The feature I'd watch on this target is a lysine in one of its strands. It carries a positive charge, sits among mostly greasy neighbours, and can be reached by the third loop of a binder. The target is a cupin domain-containing protein from Thermus, and cupins are known for their compact β-barrel fold. The binder is a nanobody, whose three variable loops (CDR1, CDR2 and CDR3) do most of the touching.

Target sequence: MAAGDFSFQPQYGKLVSYDKERFNAIPLGEGAHLKALLTAFLPGQFIPLHTPGVDLALLVLRGRGWLVVEEREIELAPGSVALVPKGTRRGIRATTKMVLFQVVAPPPKEADHAEVQRKLTKGVF
Starting nanobody: DVQLQASGGGSVQAGGSLRLSCVASQNILRFYSVGWYRQVPGSQRERVALIAGGIISYAGSVEGRFTISRDNAKNSIYLQMNNLKPEDSAVYYCRADSYGDYWGQGTQVTVSS

Modelled complex:
């Protein structure tokens, strides 16, 4: 990391941006051991089911939806927090406009997101 | 699989200009935050310019001299570099970042006095 390279956003809403065709992931920053993101969903958008090699922590900033972990569906609402260990099959589906703060550790590699990209191209959860 | 190809580097005298280009192999850049980074041998890559969530930001050392842009229709990212200084000499890499990221292979910029 270069000198003075910490990240600070006084109001996350300024970074929130939606895409009409799929959820939008907005990187906030990456350290040696983790990456932080905002993810923004229009109703019905989703992060497909996948089994990445990274731990996930999340906080719901706005909106409602569902977290799918293995065979369980868990309702997400503002203020919800979750930790999903690496190697756990998971997905996220929005019911309303929804914004999540997410931290993944370690920072993802191409193999950790290839399945998501393929499924999004096909429109498959 | 997405591949990024950077070009436009070269040798220029101080005060000169260069324009870097980066083309993605697939028409997907609109889903990504895009940026340019640079690296001098023996140092970490440093962020030079970034477009994220509709906000454009620059490293302080290049602000006012460099301009990042993107053209989603051409699947391309650009860096206009004006008033180049010897300390801008580096390999410049483009990056498309979302949940995961992709990097270009780099293009060398050399600025001489």
């Amino acid at each position: 990391m270069a000198a003075g390279d910490f990240s600070f956003q006084p109001q996350y809403g300024k970074l929130v941006s939606y895409d009409k065709e799929r959820f939008n992931a907005i990187p906030l920053g990456e350290g040696a051991h983790l990456k932080a993101l905002l993810t923004a969903f229009l109703p019905g958008q989703f992060i497909p089911l996948h089994t990445p090699g990274v731990d996930l922590a999340l906080l719901v900033l706005r909106g409602r939806g569902w977290l799918v972990v293995e065979e369980r569906e868990i309702e997400l609402a503002p203020g919800s927090v979750a930790l999903v260990p690496k190697g756990t099959r998971r997905g996220i589906r929005a019911t309303t406009k929804m914004v999540l703060f997410q931290v993944v550790a370690p920072p993802p590699k191409e193999a950790d997101h290839a399945e998501v990209q393929r499924k999004l191209t096909k429109g498959v959860f | 699989d997405v591949q990024l190809q950077a070009s436009g580097g070269g040798s220029v005298q101080a005060g000169g200009s260069l324009r870097l280009s980066c083309v993605a192999s697939q028409n997907i850049l609109r889903f990504y935050s895009v940026g340019w980074y640079r690296q001098v041998p023996g140092s970490q890559r440093e962020r030079v310019a970034l477009i994220a969530g509709g906000i454009i930001s620059y490293a302080g050392s290049v602000e006012g001299r460099f301009t990042i842009s993107r053209d989603n229709a051409k699947n391309s990212i650009y860096l206009q570099m004006n008033n180049l200084k010897p300390e801008d000499s580096a390999v410049y890499y483009c990056r498309a970042d979302s949940y995961g990221d992709y990097w270009g292979q780099g293009t060398q910029v050399t600025v001489s006095s």

Numbering runs sequentially along each chain as shown, so it won't match the usual antibody schemes. The lysine is Lys35. In the starting design, binder Asp97 formed a salt bridge with it, and the backbones of binder Ser98 and Tyr99 hydrogen-bonded to it. All three belong to CDR3. At another edge of the site, CDR1 residue Arg30 formed salt bridges with target Asp19 and Glu21. CDR2 residue Ile55 covered target Lys14 and Leu15.

Everything said here about structure or binding comes out of a prediction model, and none of it has been tested at the bench. Each variant below was built on the running best, which at first was the starting design.

The first variant carried S98G and G100F, both in CDR3. The binder bearing them was predicted to engage the target much less tightly than the running best did, so the start stayed in place. Ser98 had offered its backbone to Lys35, while Gly100 had only grazed Lys35, Pro108 and His113. The model couldn't place the new loop reliably, and the old contacts don't explain so large a drop.

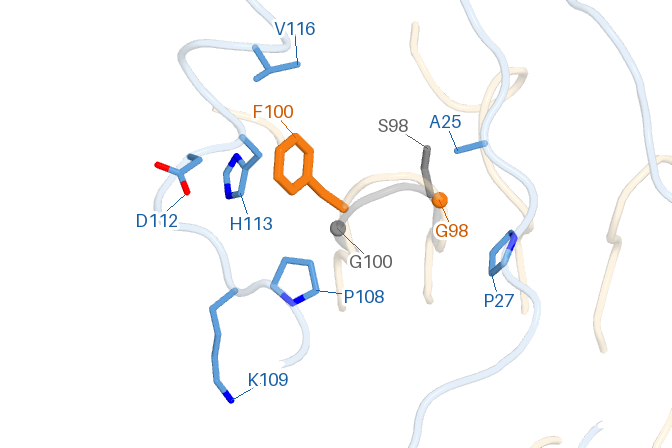
S98G and G100F near target residues Ala25, Pro27, Pro108 and His113, with the old side chains in gray, the new ones in orange and the target's residues in blue. Throughout, dashed lines are the polar contacts of just the one model drawn; the text goes by what most predictions agree on, which may be fewer bonds.

Next came R30N in CDR1 with D101Q in CDR3. Once these were made, the interaction with the target was badly undermined, according to the model, and the running best didn't change. Arg30 had paired with Asp19 and Glu21, while Asp101 had sat near target Glu30, negative beside negative. Asn is neutral, so losing the attraction to the two acids probably hurt. No trustworthy pose came back to check that against.

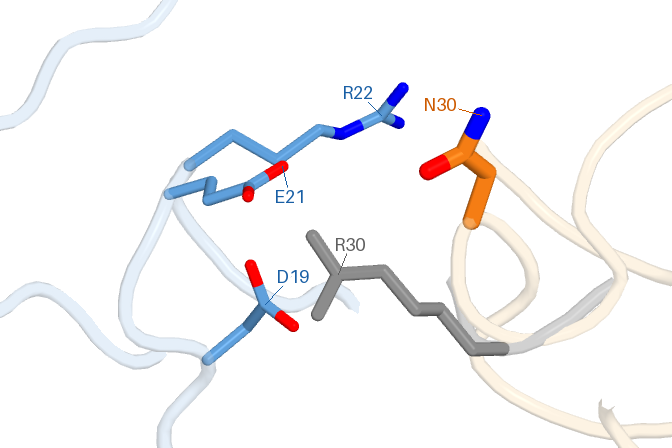
R30N laid onto the earlier design's pose, beside target residues Asp19, Glu21 and Arg22.

The third variant combined S33E in CDR1 with R95Y in CDR3. Assuming the binder acquired both, the complex was predicted to be far less stable, and the running best was kept. Ser33 had rested against target Pro27. Arg95 had bridged to Glu30, though it also sat near the like-charged Lys35. Glu is bulkier than Ser, so crowding against Pro27 is a plausible cause, but the binding mode was left unresolved.

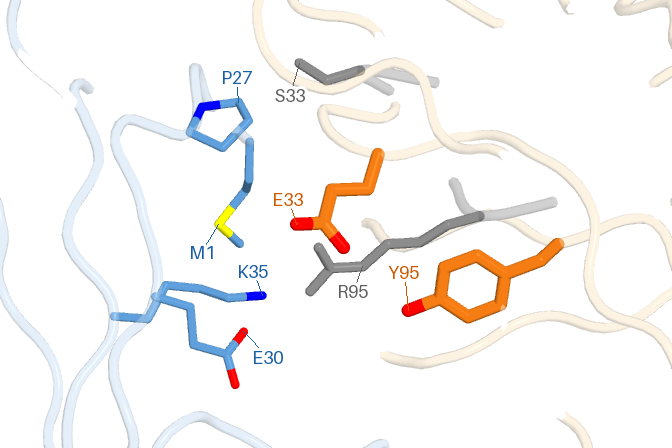
S33E and R95Y with target residues Met1, Pro27, Glu30 and Lys35.

Then S98W was tried with Y102N, both in CDR3. The binder bearing this pair was modelled as engaging the target much less tightly than the running best did, and it was not carried forward. Ser98 had its backbone bond to Lys35, and Tyr102 had lain against Glu110 and His113. Trp is far larger than Ser, which may have been too much for that spot. The prediction gave no dependable new contacts.

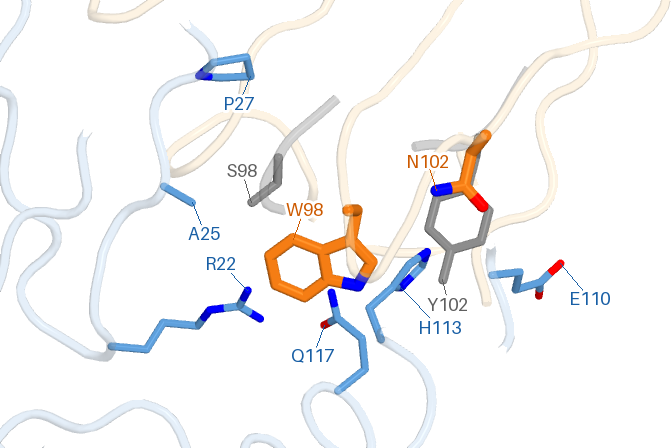
S98W and Y102N laid onto the earlier design's pose, near target residues Ala25, Pro27, Glu110 and His113.

Y32F in CDR1 was paired with D101E in CDR3. Once the two were in, the predicted interaction with the target was severely undermined, so the running best stood. Tyr32 had hydrogen-bonded to target Gln117, and Phe has no hydroxyl with which to do that. Glu101 kept the negative charge near Glu30. Neither change obviously accounts for the size of the loss, and the model had no firm placement to offer.

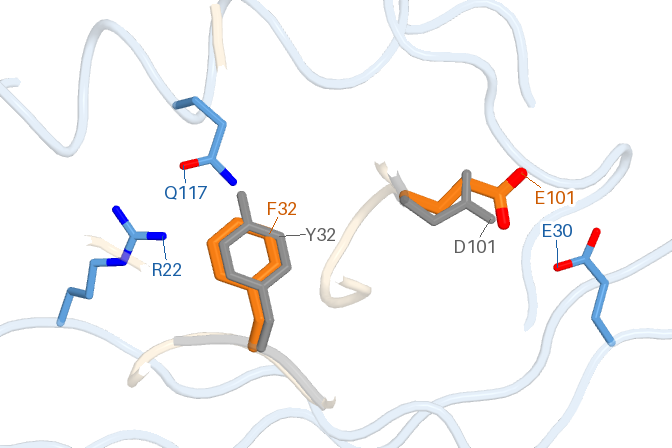
Y32F and D101E with target residues Arg22, Glu30 and Gln117.

Another variant put R30K and Y32W side by side in CDR1. Assuming the binder acquired them, the complex was expected to be far less stable, and the running best remained. Lys30 kept the positive charge facing Asp19 and Glu21, so loss of charge can't be the explanation here. The extra bulk of Trp32 might be, though the two substitutions weren't separated and the pose was uncertain.

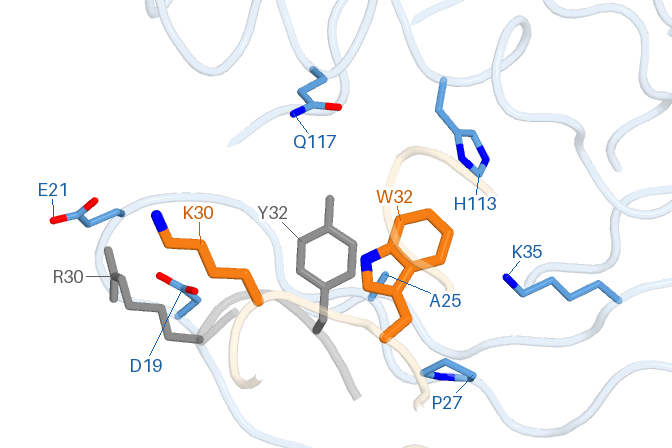
R30K and Y32W near target residues Asp19, Glu21, Lys35 and Gln117.

F31Y in CDR1 was joined with R95D in CDR3. The binder bearing both was predicted to engage the target much less tightly than the running best did, so nothing was carried forward. Phe31 had sat against Asp19 and Arg22, and Arg95 had been paired with Glu30. Asp95 would put a negative charge where a positive one had faced that acid, so repulsion is a likely contributor. Again, the model settled on no clear arrangement.

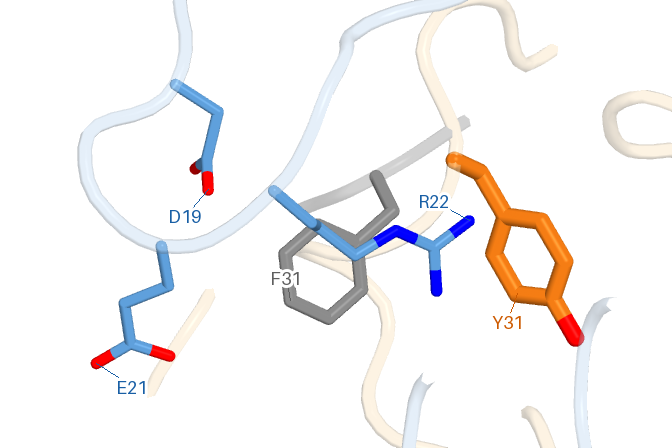
F31Y laid onto the earlier design's pose, beside target residues Asp19, Glu21 and Arg22.

R30H went in together with Y99F. Once they were made, the interaction with the target was heavily undermined in the prediction, and the running best held its place. His is mostly neutral at ordinary pH, so it probably made a poorer partner for Asp19 and Glu21 than Arg30 had. Tyr99 had touched Val104, Pro108 and His113 and used its backbone on Lys35. What Phe99 did is unknown, because the new pose couldn't be trusted.

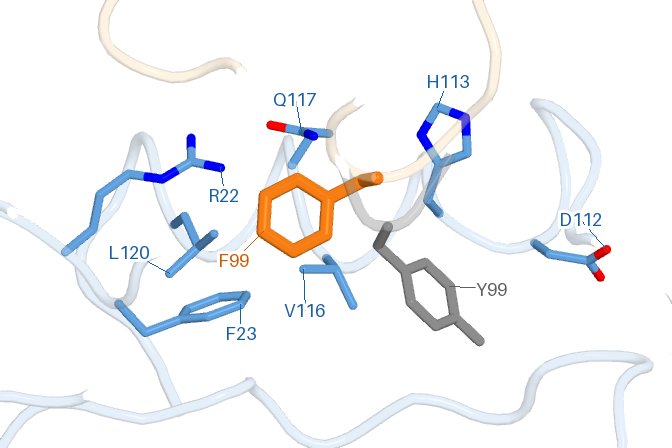
Y99F laid onto the earlier design's pose, near target residues Phe23, His113, Val116 and Leu120.

G53T in CDR2 was combined with Y102S in CDR3. Assuming the binder acquired both, the complex was modelled as far less stable, and the running best was retained. Gly53 had only skimmed Lys14, Leu15, Ser17 and Ile26. Tyr102 had covered Glu110 and His113, and Ser is too small to replace that aromatic surface, which may be part of the reason. No reliable contacts were predicted for either new residue.

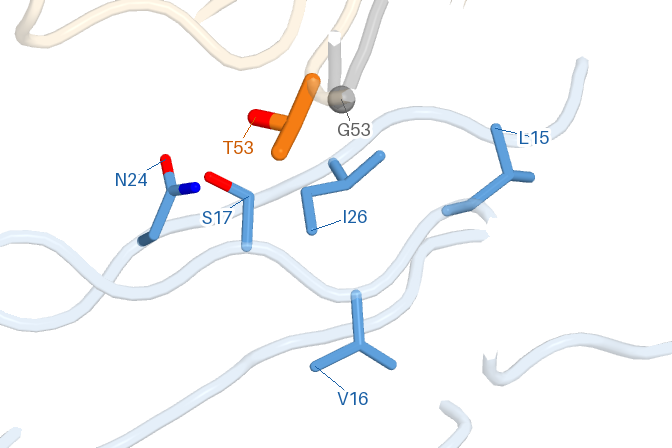
G53T laid onto the earlier design's pose, near target residues Leu15, Val16, Ser17 and Ile26.

Y32G in CDR1 was made with G100F in CDR3. The binder bearing the pair was predicted to engage the target much more tightly than the running best did, and it became the new running best. Tyr32's bond to Gln117 gave way to a backbone hydrogen bond from Gly32 to Asn24. Phe100 now lay against Lys109, Glu110 and His113, where Gly100 had done little. Ser98 also gained a side-chain hydrogen bond to the backbone of Ala25, and Tyr102 gained one to Glu110, while Arg95 lost its bridge to Glu30. The added aromatic surface of Phe100 probably helped, but G100F had failed alongside S98G, so it evidently depends on its context.

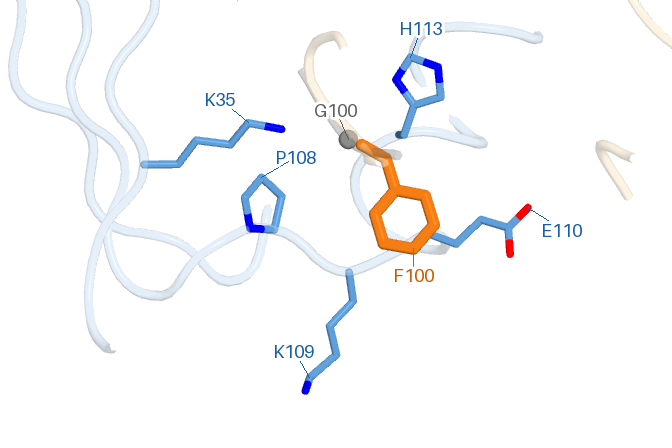
G100F with target residues Lys35, Pro108, Lys109, Glu110 and His113.

On this new background, S98Y was tried with D101N. Once the two were made, the interaction with the target was strongly undermined, by the model's estimate, so both were dropped. Oddly, Tyr98 gained contact with Phe23, Asn24 and Ala25 and a side-chain bond to the backbone of Phe23, and kept its own backbone bond to Lys35. It gave up Ser98's bond to Ala25. Asn101 removed the like charge near Glu30. These contacts don't explain the loss.

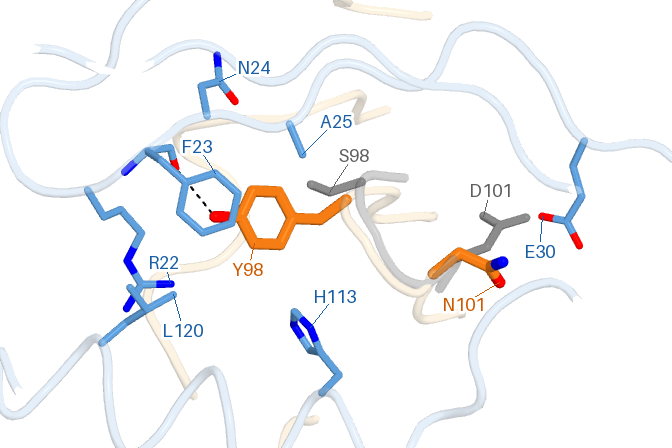
S98Y and D101N near target residues Phe23, Asn24, Ala25 and Glu30.

I55L in CDR2 was paired with D101S in CDR3. Assuming the binder acquired them, the complex was predicted to be more stable, a plain gain though not a dramatic one, and this became the running best. Leu55 covered the same Lys14 and Leu15 as Ile55 had. Ser101 no longer set a negative charge near Glu30, which may have helped, although Asn101 had removed the same charge in a variant that lost. Ser98 swapped its side-chain bond to Ala25 for simple contact with it.

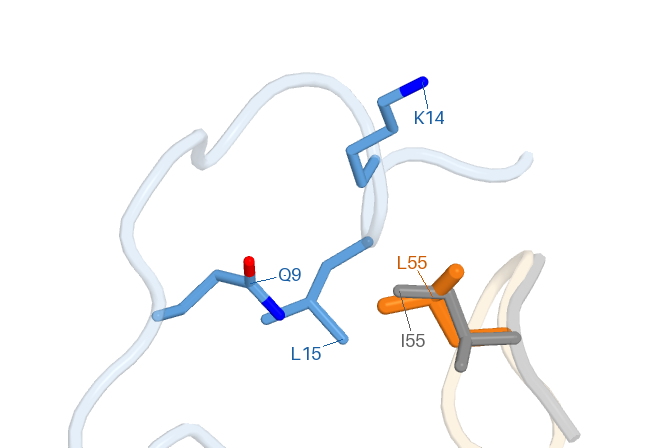
I55L with target residues Gln9, Lys14 and Leu15.

A52L in CDR2 came with Y99T in CDR3. The binder bearing both was expected to engage the target less tightly than the running best did, a clear loss but not a collapse, and the running best was kept. Leu52 gained contact with Leu15, Ile26 and Pro27. Tyr99 had by now been touching Phe23, Ala25, Leu37, Pro108 and His113 and hydrogen-bonding to Gln102. Thr99 kept only the backbone bond to Lys35, and the lost aromatic surface probably outweighed what Leu52 brought.

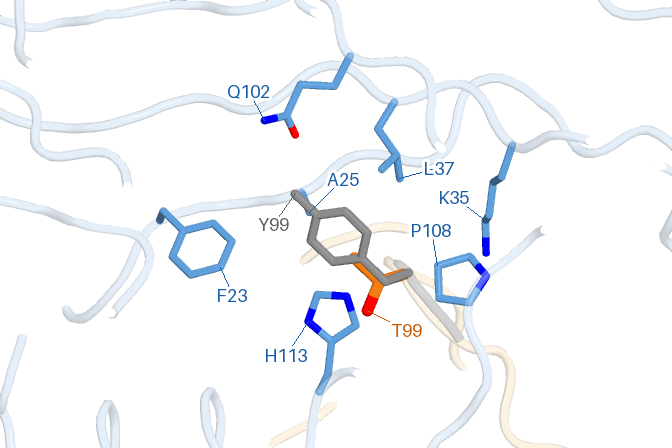
Y99T with target residues Phe23, Ala25, Leu37, Gln102 and His113.

R30Y and G32S were both placed in CDR1. Once they were made, the predicted interaction with the target was drastically undermined, so the running best stayed. Arg30 had bridged to Asp19 and Glu21, and Gly32 had its backbone bond to Asn24. Tyr30 carries no positive charge for those acids, a likely part of the trouble, but the model gave no solid pose to confirm it.

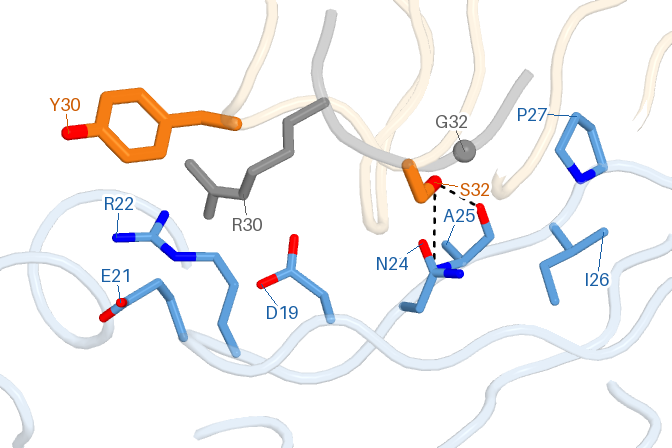
R30Y and G32S near target residues Asp19, Glu21, Asn24 and Ala25.

F31Y was tried again, this time with G53V in CDR2. Assuming the binder acquired both, the complex was modelled as far less stable, and neither was kept. Phe31 had been resting on Arg22, and Gly53 had passed close to Leu15, Ser17 and Ile26. Val is bulkier than Gly, so crowding there is a fair guess, though where the variant would sit was left unclear.

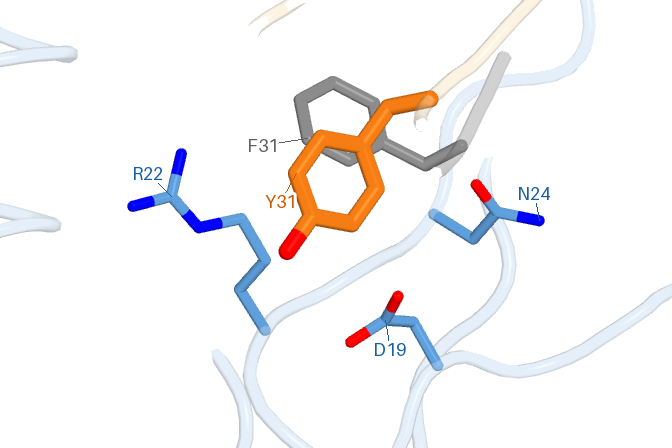
F31Y with target residues Asp19, Arg22 and Asn24.

R30L and F31Q were neighbours in CDR1. The binder bearing them was predicted to engage the target less tightly than the running best did, by a plain margin, and the running best was unchanged. Leu30 merely brushed Asp19, and the salt bridges to Asp19 and Glu21 were gone, which is probably what cost it. Gln31 touched both Asp19 and Arg22, one more residue than Phe31 had reached.

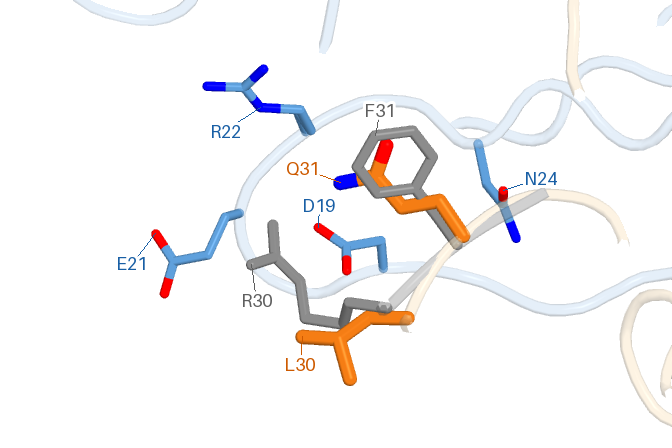
R30L and F31Q with target residues Asp19, Glu21, Arg22 and Asn24.

S33I in CDR1 was combined with Y99W in CDR3. Once these were in, the interaction with the target was, in the model, very much undermined, and the running best stood. Ile33 reached Ile26 as well as Pro27, and Trp99 found Ile47. But Trp99 lost Phe23, Pro108 and the bond to Gln102, while Gly54's backbone bond to Leu15 and Leu55's contact with Leu15 vanished too. The two larger side chains may have pushed neighbouring loops out of place.

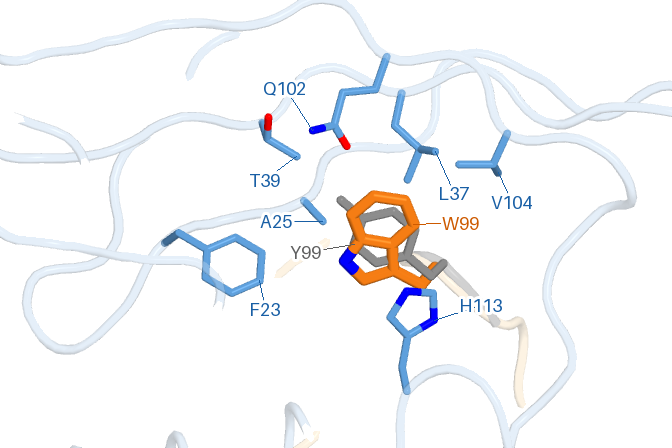
Y99W near target residues Phe23, Leu37, Thr39, Gln102 and His113.

L55Y in CDR2 was made with D97W in CDR3. Assuming the binder acquired them, the complex was expected to be far less stable, so they were not adopted. Leu55 had covered Lys14 and Leu15, and Asp97 had touched Pro27 and bridged to Lys35. Trp has no charge to offer that lysine, which is a likely reason, though the new pose was too uncertain to show it.

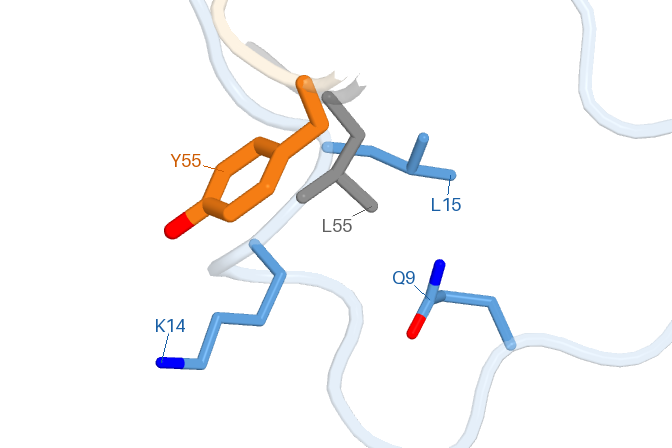
L55Y laid onto the earlier design's pose, beside target residues Gln9, Lys14 and Leu15.

That leaves the variant with Y32G, G100F, I55L and D101S as the overall best, predicted to bind far better than the starting design.

Final nanobody: DVQLQASGGGSVQAGGSLRLSCVASQNILRFGSVGWYRQVPGSQRERVALIAGGLISYAGSVEGRFTISRDNAKNSIYLQMNNLKPEDSAVYYCRADSYFSYWGQGTQVTVSS

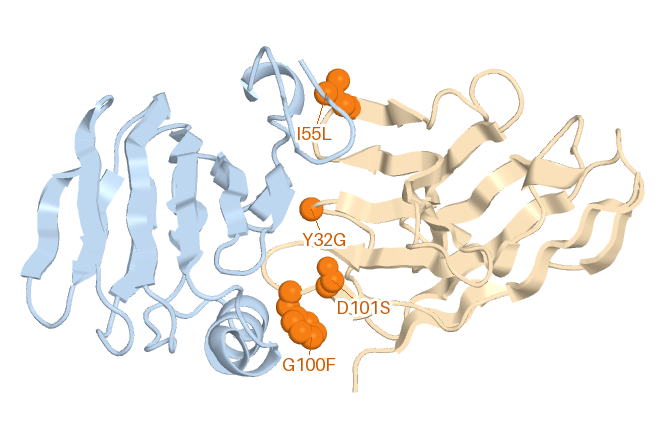
The whole final complex, with the target in pale blue, the binder in pale orange and the side chains that differ from the start as orange spheres.

So what does this target seem to want? The predictions favor a CDR3 built around Lys35, with an acid at position 97 to pair with it and the backbones of 98 and 99 bonding to it. Position 98 looks best left as Ser, since Gly, Trp and Tyr all lost. Position 99 favors Tyr, which meets both the greasy patch (Phe23, Ala25, Leu37) and polar Gln102. Phe, Thr and Trp all did worse there. An aromatic at 100 looks useful over Lys109 and Glu110, provided its surroundings suit it, and Tyr at 102 beat Asn and Ser.

In CDR1, keep Arg30 for Asp19 and Glu21, because all five replacements lost, even the charged Lys. Keep Phe31 over Arg22 and a small Ser33 at Pro27. Gly at 32 appeared in the large improvement, whereas Phe, Trp and Ser there did not help. In CDR2, a mid-sized greasy residue at 55 suits Lys14 and Leu15, and Gly53 is best left without a side chain.

What to avoid is bulk at 33, 53 and 98, and the loss of charge at 30 or 97. Position 101 is murkier: Ser came with a gain, while Gln, Glu and Asn came with losses. Nearly all of this rests on paired substitutions, so treat each single-position lesson as a lead. Testing Y32G, G100F, I55L and D101S one at a time would show which of them matter.